# Mutations in a nanobody designed against a STAS domain-containing protein

The target was a STAS domain-containing protein from Paraconexibacter antarcticus: MRPGEFRTDLEKFDARTHVLRCFGELDITSMLMCRQAVMQVTAPCLVLDLRELSFLDSSGIAVLLIAQRRHRGGRLATCVSPGGRVARILALAGLEPALGVSPSIAGALAALSPADGTPHPADLDLPPA

The starting nanobody, numbered sequentially along its chain, was: QVQLQESGGGLVQAGGSLRLSCAASGSISSSDMMGWYRQAPGKEREFVAGIFGDGFPFYADSVKGRFTISRDNAKNTVYLQMNSLKPEDTAVYYCAVLGFRRVGRRDPPGESQVYWGQGTQVTVSS

The two are predicted to dock like this:
């Protein structure tokens, strides 16, 4: 019984691009697990596959923005189910350009800018705690 | 219901500064994200800056390093300090409250809401 239970799956699409799939509910109770999964990505480009995410709140959005900082400059794309709840939330929040939102994995992969190396440290753009 | 009132807009020369304020009235969860958006004539509304309930700020690339967002939770007020203003910053600036945060297990699917202010004009002349 795992309905709503948050989990992730990391796929190495190629040497420069990883795909991180998220399942279940991304909220205050799961945000640390998701953040940890994002921090383990070693490729410069990342696709966040959110098509199987059933819930997203502002805590979850903060994690998506951490991923964006690590993979900025067109190196992050985000796949959502068209017309789904997550797609609606990201559109309402005005975050589609920042997250490179696409309705398909193929579209997300095609939208990525070429890059080499490692992700940027996410904390470079944050004020001190 | 939430009502938002922006202030601090105006006319300023390029390189100048303005500070926007947005006071929220009504019932706001302390966990809601507050933010600023802008819309130039003939363009879509775009995200400028947001601040989460724990004080975590986020900025659009076009304003990072020039704008600073801050939040006073006791007053339900969000601020945007805009420095080094450019003509392309000219827009109507809107305050928003994003109520996407789940607060309990009974959260219904339609609880996500965005509340918008009336907007304040910022004009940057060259």
């Amino acid at each position: 019984m795992r309905p709503g239970e948050f989990r992730t799956d990391l796929e190495k699409f190629d040497a420069r691009t990883h795909v991180l799939r998220c399942f279940g509910e991304l909220d205050i109770t799961s945000m640390l697990m998701c953040r940890q999964a994002v921090m383990q990505v070693t490729a410069p480009c990342l696709v966040l596959d959110l098509r199987e995410l059933s819930f997203l709140d502002s805590s979850g959005i903060a994690v998506l923005l951490i991923a964006q900082r690590r993979h900025r400059g067109g190196r992050l794309a985000t796949c959502v189910s068209p017309g789904g709840r997550v797609a609606r939330i990201l559109a309402l929040a005005g975050l589609e350009p920042a997250l490179g939102v696409s309705p398909s994995i193929a579209g997300a992969l095609a939208a990525l800018s070429p890059a080499d190396g490692t992700p940027h440290p996410a904390d470079l753009d944050l004020p001190p705690a | 219901q939430v009502q938002l009132q922006e202030s601090g807009g105006g006319l300023v020369q390029a390189g100048g500064s303005l500070r926007l304020s947005c006071a929220a009235s009504g019932s706001i969860s302390s966990s809601d994200m507050m933010g600023w958006y802008r819309q130039a004539p003939g363009k879509e509304r775009e995200f400028v800056a947001g601040i989460f309930g724990d004080g975590f700020p986020f900025y659009a690339d076009s304003v990072k390093g020039r704008f600073t967002i801050s939040r006073d939770n006791a007053k339900n007020t969000v601020y945007l300090q805009m420095n080094s203003l450019k003509p392309e910053d000219t827009a109507v600036y809107y305050c928003a409250v994003l109520g996407f945060r789940r607060v309990g297990r009974r959260d219904p699917p339609g609880e996500s809401q965005v509340y918008w202010g009336q907007g304040t004009q910022v004009t940057v002349s060259s």

All structures and binding effects were predicted by a model, and experiments might show something different.

(1) F52D/F58Q/R101T ranked far worse than the starting design, which remained the template. In CDR2, binder F52 had packed against target S58, I61, A62 and L65, and binder F58 against L65, while R101 in CDR3 had no consistent partner. The mutant could not be placed on the target with confidence. Replacing aromatic rings with polar groups on a largely nonpolar helix was a plausible cause, although the mutations were not separated.

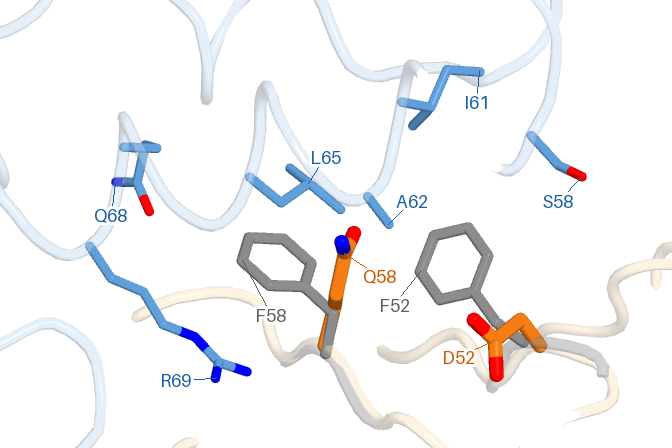
F52D and F58Q, overlaid on the earlier pose near target S58, I61, A62 and L65, with old side chains gray, new ones orange and target residues blue. Dashes in these pictures mark polar contacts in a single prediction; a bond that most other predictions lack is treated as absent in the text.

(2) F58Y was predicted to boost binding greatly and became the template. The tyrosine kept the contact with target L65 and also reached R69 and A98. Elsewhere, binder G53 gained a backbone hydrogen bond with target S58, and binder F56 met L65. Tyrosine probably suited the site because it retained the ring while presenting a hydroxyl to the polar surroundings.

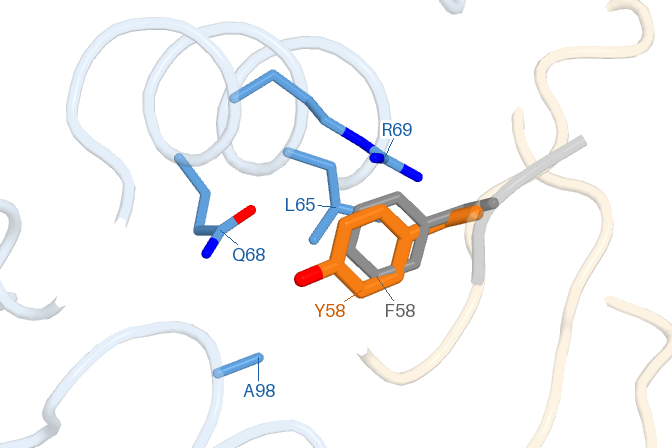
F58Y with target L65, Q68, R69 and A98.

(3) F56W/P109Q/G110L was computed to be unfavorable and was dropped. In CDR2, W56 retained target A62 and I66 but exchanged L65 for D125, L126 and P127, while binder P57 lost P127. In CDR3, positions 109 and 110 had only grazed target R85; now both packed on target F55, and Q109 also on R85. The added contacts did not account for the decline.

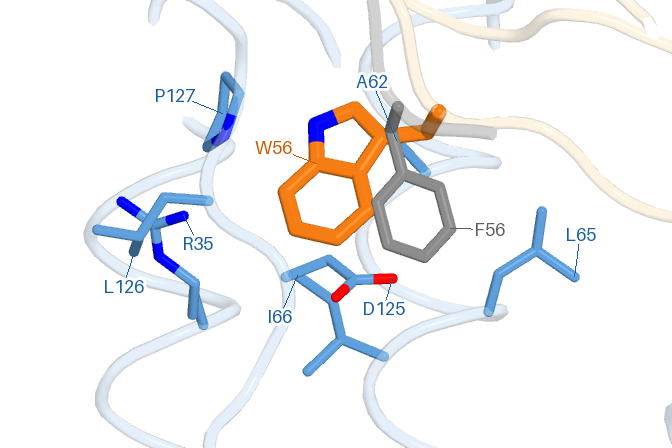
F56W with target A62, L65, I66 and D125 to P127.

(4) L98K gave a far lower predicted affinity and was discarded. This CDR3 leucine had rested on target L92 and A93, and with lysine the model found no reliable binding arrangement. The likely cost was burying a charge against nonpolar side chains that could not compensate for it.

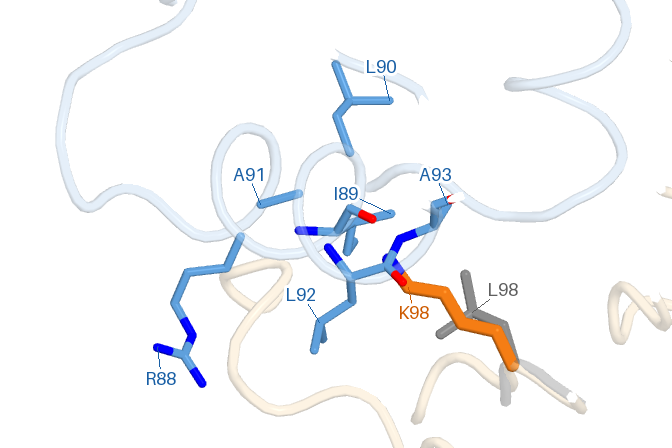
L98K, overlaid on the earlier pose near target I89, L92 and A93.

(5) S112P ranked better and was carried forward. The CDR3 serine had only brushed target R85, I89 and L92, whereas proline packed against I89 and L92. Binder P109 also gained contacts with target F55 and R85. The proline ring offered a nonpolar surface to this helix and may also have stiffened the loop.

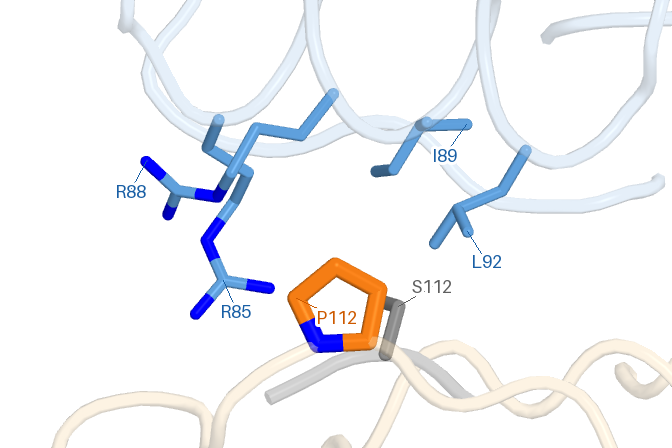
S112P with target R85, R88, I89 and L92.

(6) R102N was predicted to diminish binding, so the template kept its arginine. That CDR3 residue had formed a salt bridge with target E25 and lain against target F55. The shorter, neutral asparagine maintained neither interaction, and a new backbone hydrogen bond between binder S31 and target S58 evidently did not make up the loss.

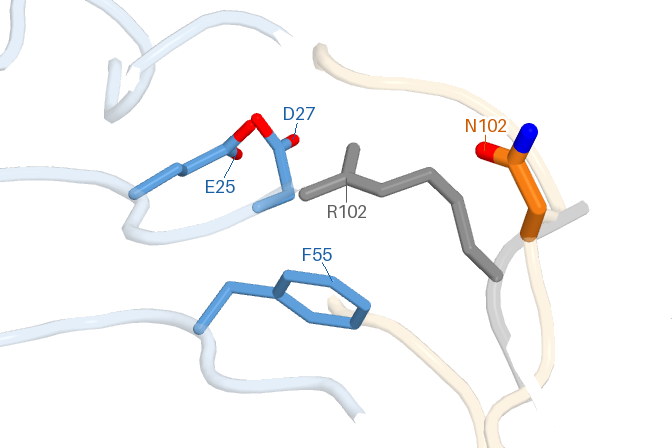
R102N with target E25, D27 and F55.

(7) F52L/D54G/F100L was superior by the score and became the template. Binder L52 kept target I61 and A62 but gave up L65 and L95. In CDR3, L100 kept target D57 and I89 but gave up S58 and I61. G54 lightly touched target P127 and P128, where the aspartate had lacked a stable partner. Binder S31 in CDR1 gained packing and a hydrogen bond with target D57, plus a backbone hydrogen bond with S58, while framework Y37 and F47 lost contacts with target A93 and L95, respectively. The smaller side chains may have let CDR1 settle closer, but no single mutation could be credited.

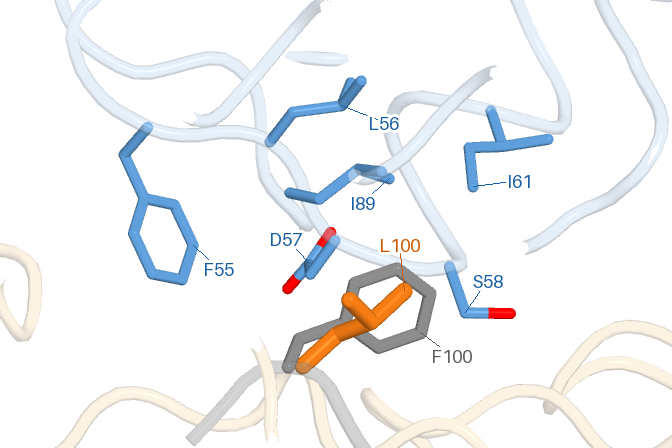
F100L with target D57, S58, I61 and I89.

(8) R101P/P108S/P112D was computed to be highly unfavorable and was not kept. Binder P101 packed on target F55, R85 and I89, where arginine had only skimmed F55, but S108 lost the proline's contact with R85. D112 formed a salt bridge with target R85 and a backbone hydrogen bond to R88, while losing the packing on R88, I89 and L92. The binder shifted, and its S31 left target D57 and S58. The new polar interactions appeared to be a poor exchange for these contacts.

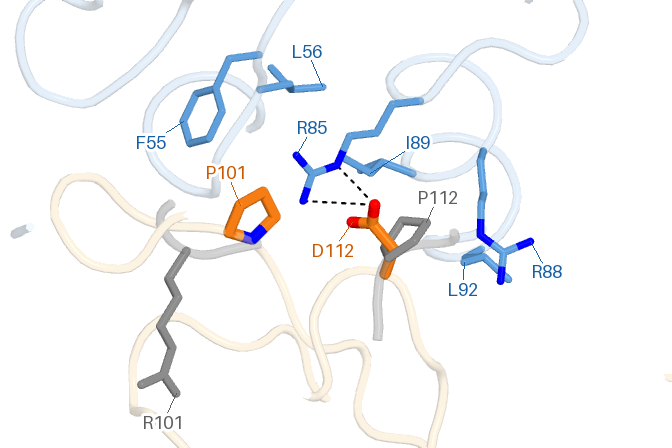
P112D and R101P with target F55, R85, R88, I89 and L92.

(9) L52G/L98Y/L100G ranked far worse, leaving the template unchanged. Binder Y98 still contacted target L92 and A93, but the glycines gave up the leucines' packing, on target I61 and A62 at position 52 and on D57 and I89 at position 100. CDR1 contacts also changed: binder M33 moved from target A93 to S58 and I61, and S31 lost its hydrogen bond to D57. Removing the side chains probably left the interface underfilled; the tyrosine's own effect was unresolved.

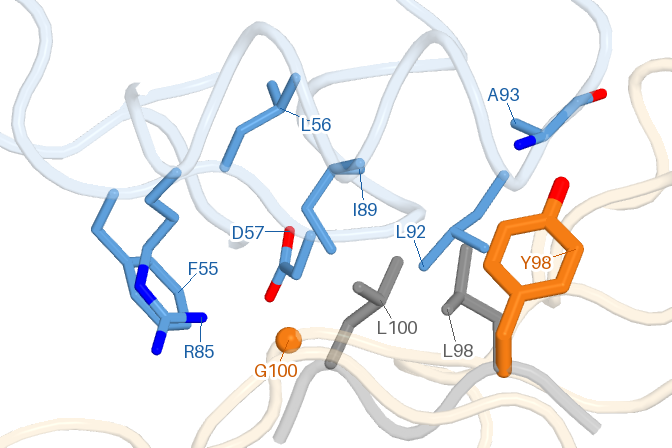
L100G and L98Y with target D57, I89, L92 and A93.

(10) R102M lowered the predicted affinity and was set aside. Arginine had paired with target E25 and D27 and packed on F55, whereas methionine made no lasting contact. Binder S31 also lost its hold on target D57. Since both a long nonpolar residue and the earlier asparagine fell short, the positive charge probably mattered here.

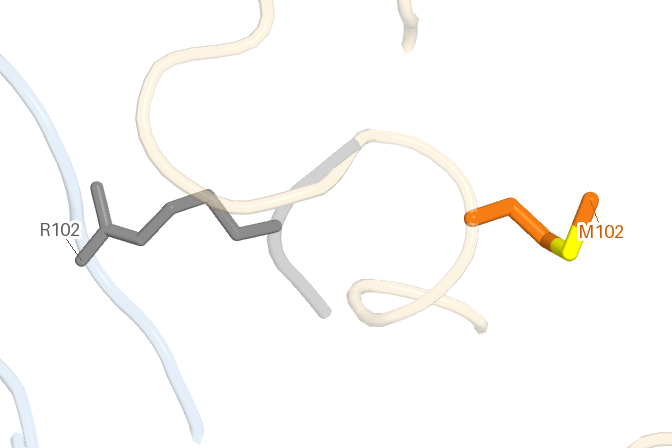
R102M, with the old binder overlaid on the new pose and no target residue close enough to be drawn.

(11) S30T/F56R/E111I left predicted binding about the same, and the template was retained. Position 30 in CDR1 still only grazed target S58. Binder R56 kept target L65 but lost R69. In CDR3, I111 gave up the glutamate's salt bridge and packing with target R88, and binder P112 also lost R88. These contacts seemed dispensable, unless the mutations offset one another.

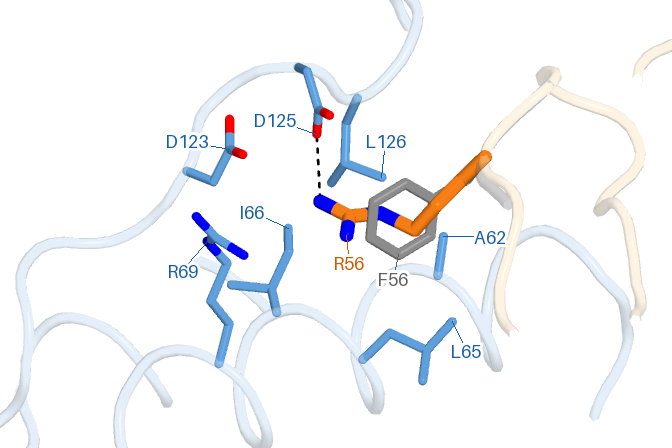
F56R with target A62, L65, I66 and R69.

(12) S30N/G54A/E111A was level with the template by the score and was not adopted. Binder N30 remained marginal at target S58, and A54 turned a glancing contact with target P127 into packing. A111 still lay against target R88 without the salt bridge, and P112 again lost R88. This added to the evidence that the charge at binder position 111 contributed little.

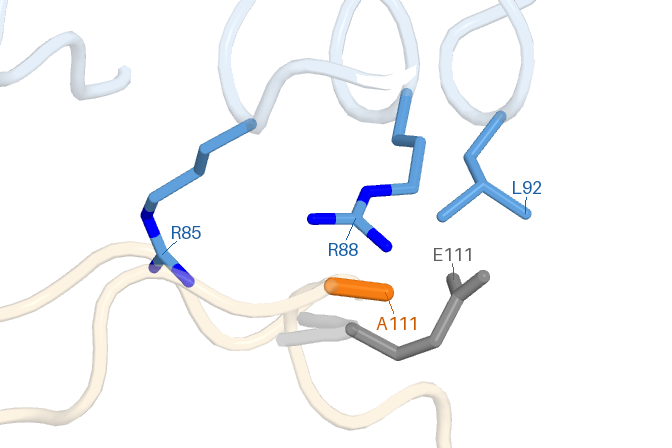
E111A with target R85, R88 and L92.

(13) S31I/F56Y/D107N was inferior by the score and was dropped. Binder Y56 kept target L65 and R69, adding a hydrogen bond to R69 and contact with P127. However, I31 lost the serine's interactions with target D57 and S58, and N107 in CDR3 left target F55. Binder D32 made new hydrogen bonds to S58, but G53 lost its own, and R102 lost its salt bridge to target D27. Isoleucine's lack of a hydroxyl for D57 was one possible cause.

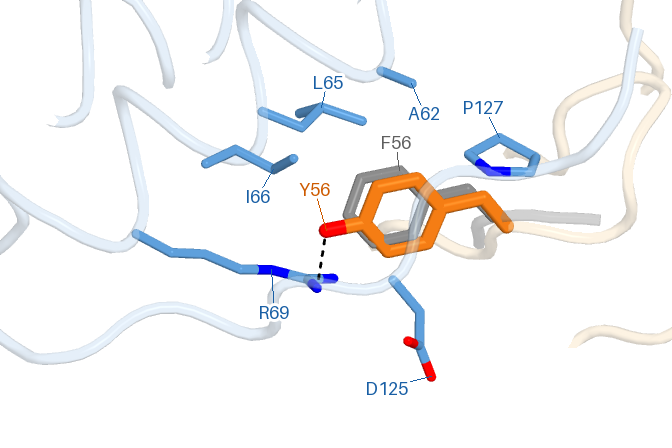
F56Y with target L65, R69 and P127.

(14) S31I/G53S/E111Y was also predicted to diminish binding and was not retained. Binder I31 again made no consistent contact. S53 bonded to target S58 through its side chain instead of its backbone, and Y111 replaced the salt bridge to target R88 with a hydrogen bond. Binder R105 gained a salt bridge with target E25, but R102 lost D27 and P112 lost L92. The repeated decline implicated S31I, although it was never tested alone.

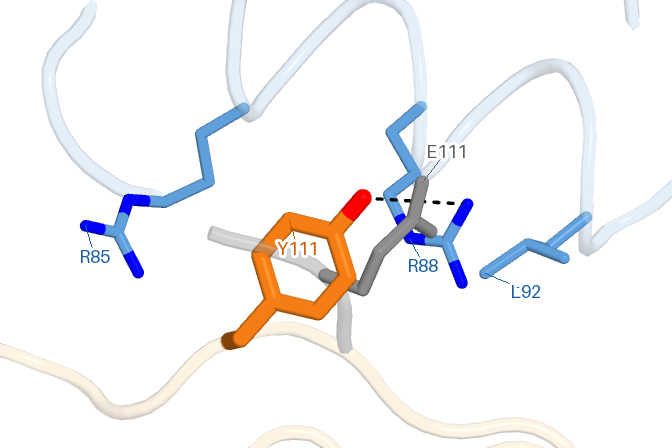
E111Y with target R85, R88 and L92.

(15) D32N/L52D/D107R had a far lower predicted affinity, and the template stood. In CDR1, N32 lost the backbone hydrogen bond to target S58. Binder D52 left target I61 and A62, and R107 left target F55. The binder shifted, bringing its M33 onto target A62 and L65 and pulling S31 away from D57 and S58. As in the first mutant, aspartate at position 52 seemed ill suited to the nonpolar helix, though the other mutations may have contributed.

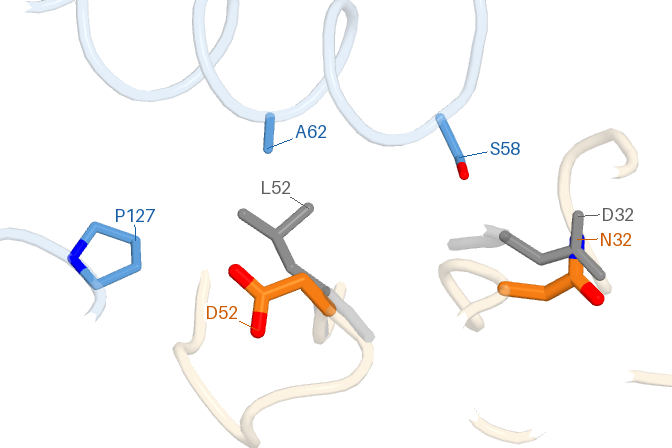
L52D and D32N near target S58, A62 and P127, with the old binder overlaid on the new pose.

The best design was mutant 7, which carried F52L/D54G/F58Y/F100L/S112P relative to the start. It ranked far better than the starting design and had a confidently predicted interface. Its sequence was: QVQLQESGGGLVQAGGSLRLSCAASGSISSSDMMGWYRQAPGKEREFVAGILGGGFPYYADSVKGRFTISRDNAKNTVYLQMNSLKPEDTAVYYCAVLGLRRVGRRDPPGEPQVYWGQGTQVTVSS

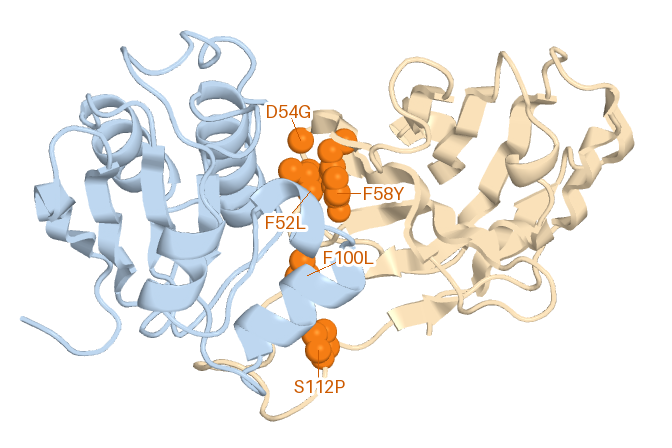
The final complex, with the target pale blue, the binder pale orange and the side chains that differ from the start shown as orange spheres.

The predictions favored nonpolar coverage of the target's helices: binder L52 on I61 and A62, L98 on L92 and A93, L100 on I89, and P112 on R85, R88, I89 and L92. Tyrosine at binder position 58 gave the largest isolated gain, and in the final design it packed on target L65, A93 and L95 and hydrogen-bonded to the A93 backbone. Around this core, the predictions favored a positive R102 facing target E25 and D27 and, less certainly, a small hydroxyl-bearing S31 at target D57 and S58. Binder positions 30 and 111 appeared tolerant of change. The clearest choices to avoid were lysine at binder position 98 and a neutral residue at 102. Aspartate at 52 or 112, glycine at 52 or 100, and isoleucine at 31 also appeared disfavored, though only in combination with other mutations.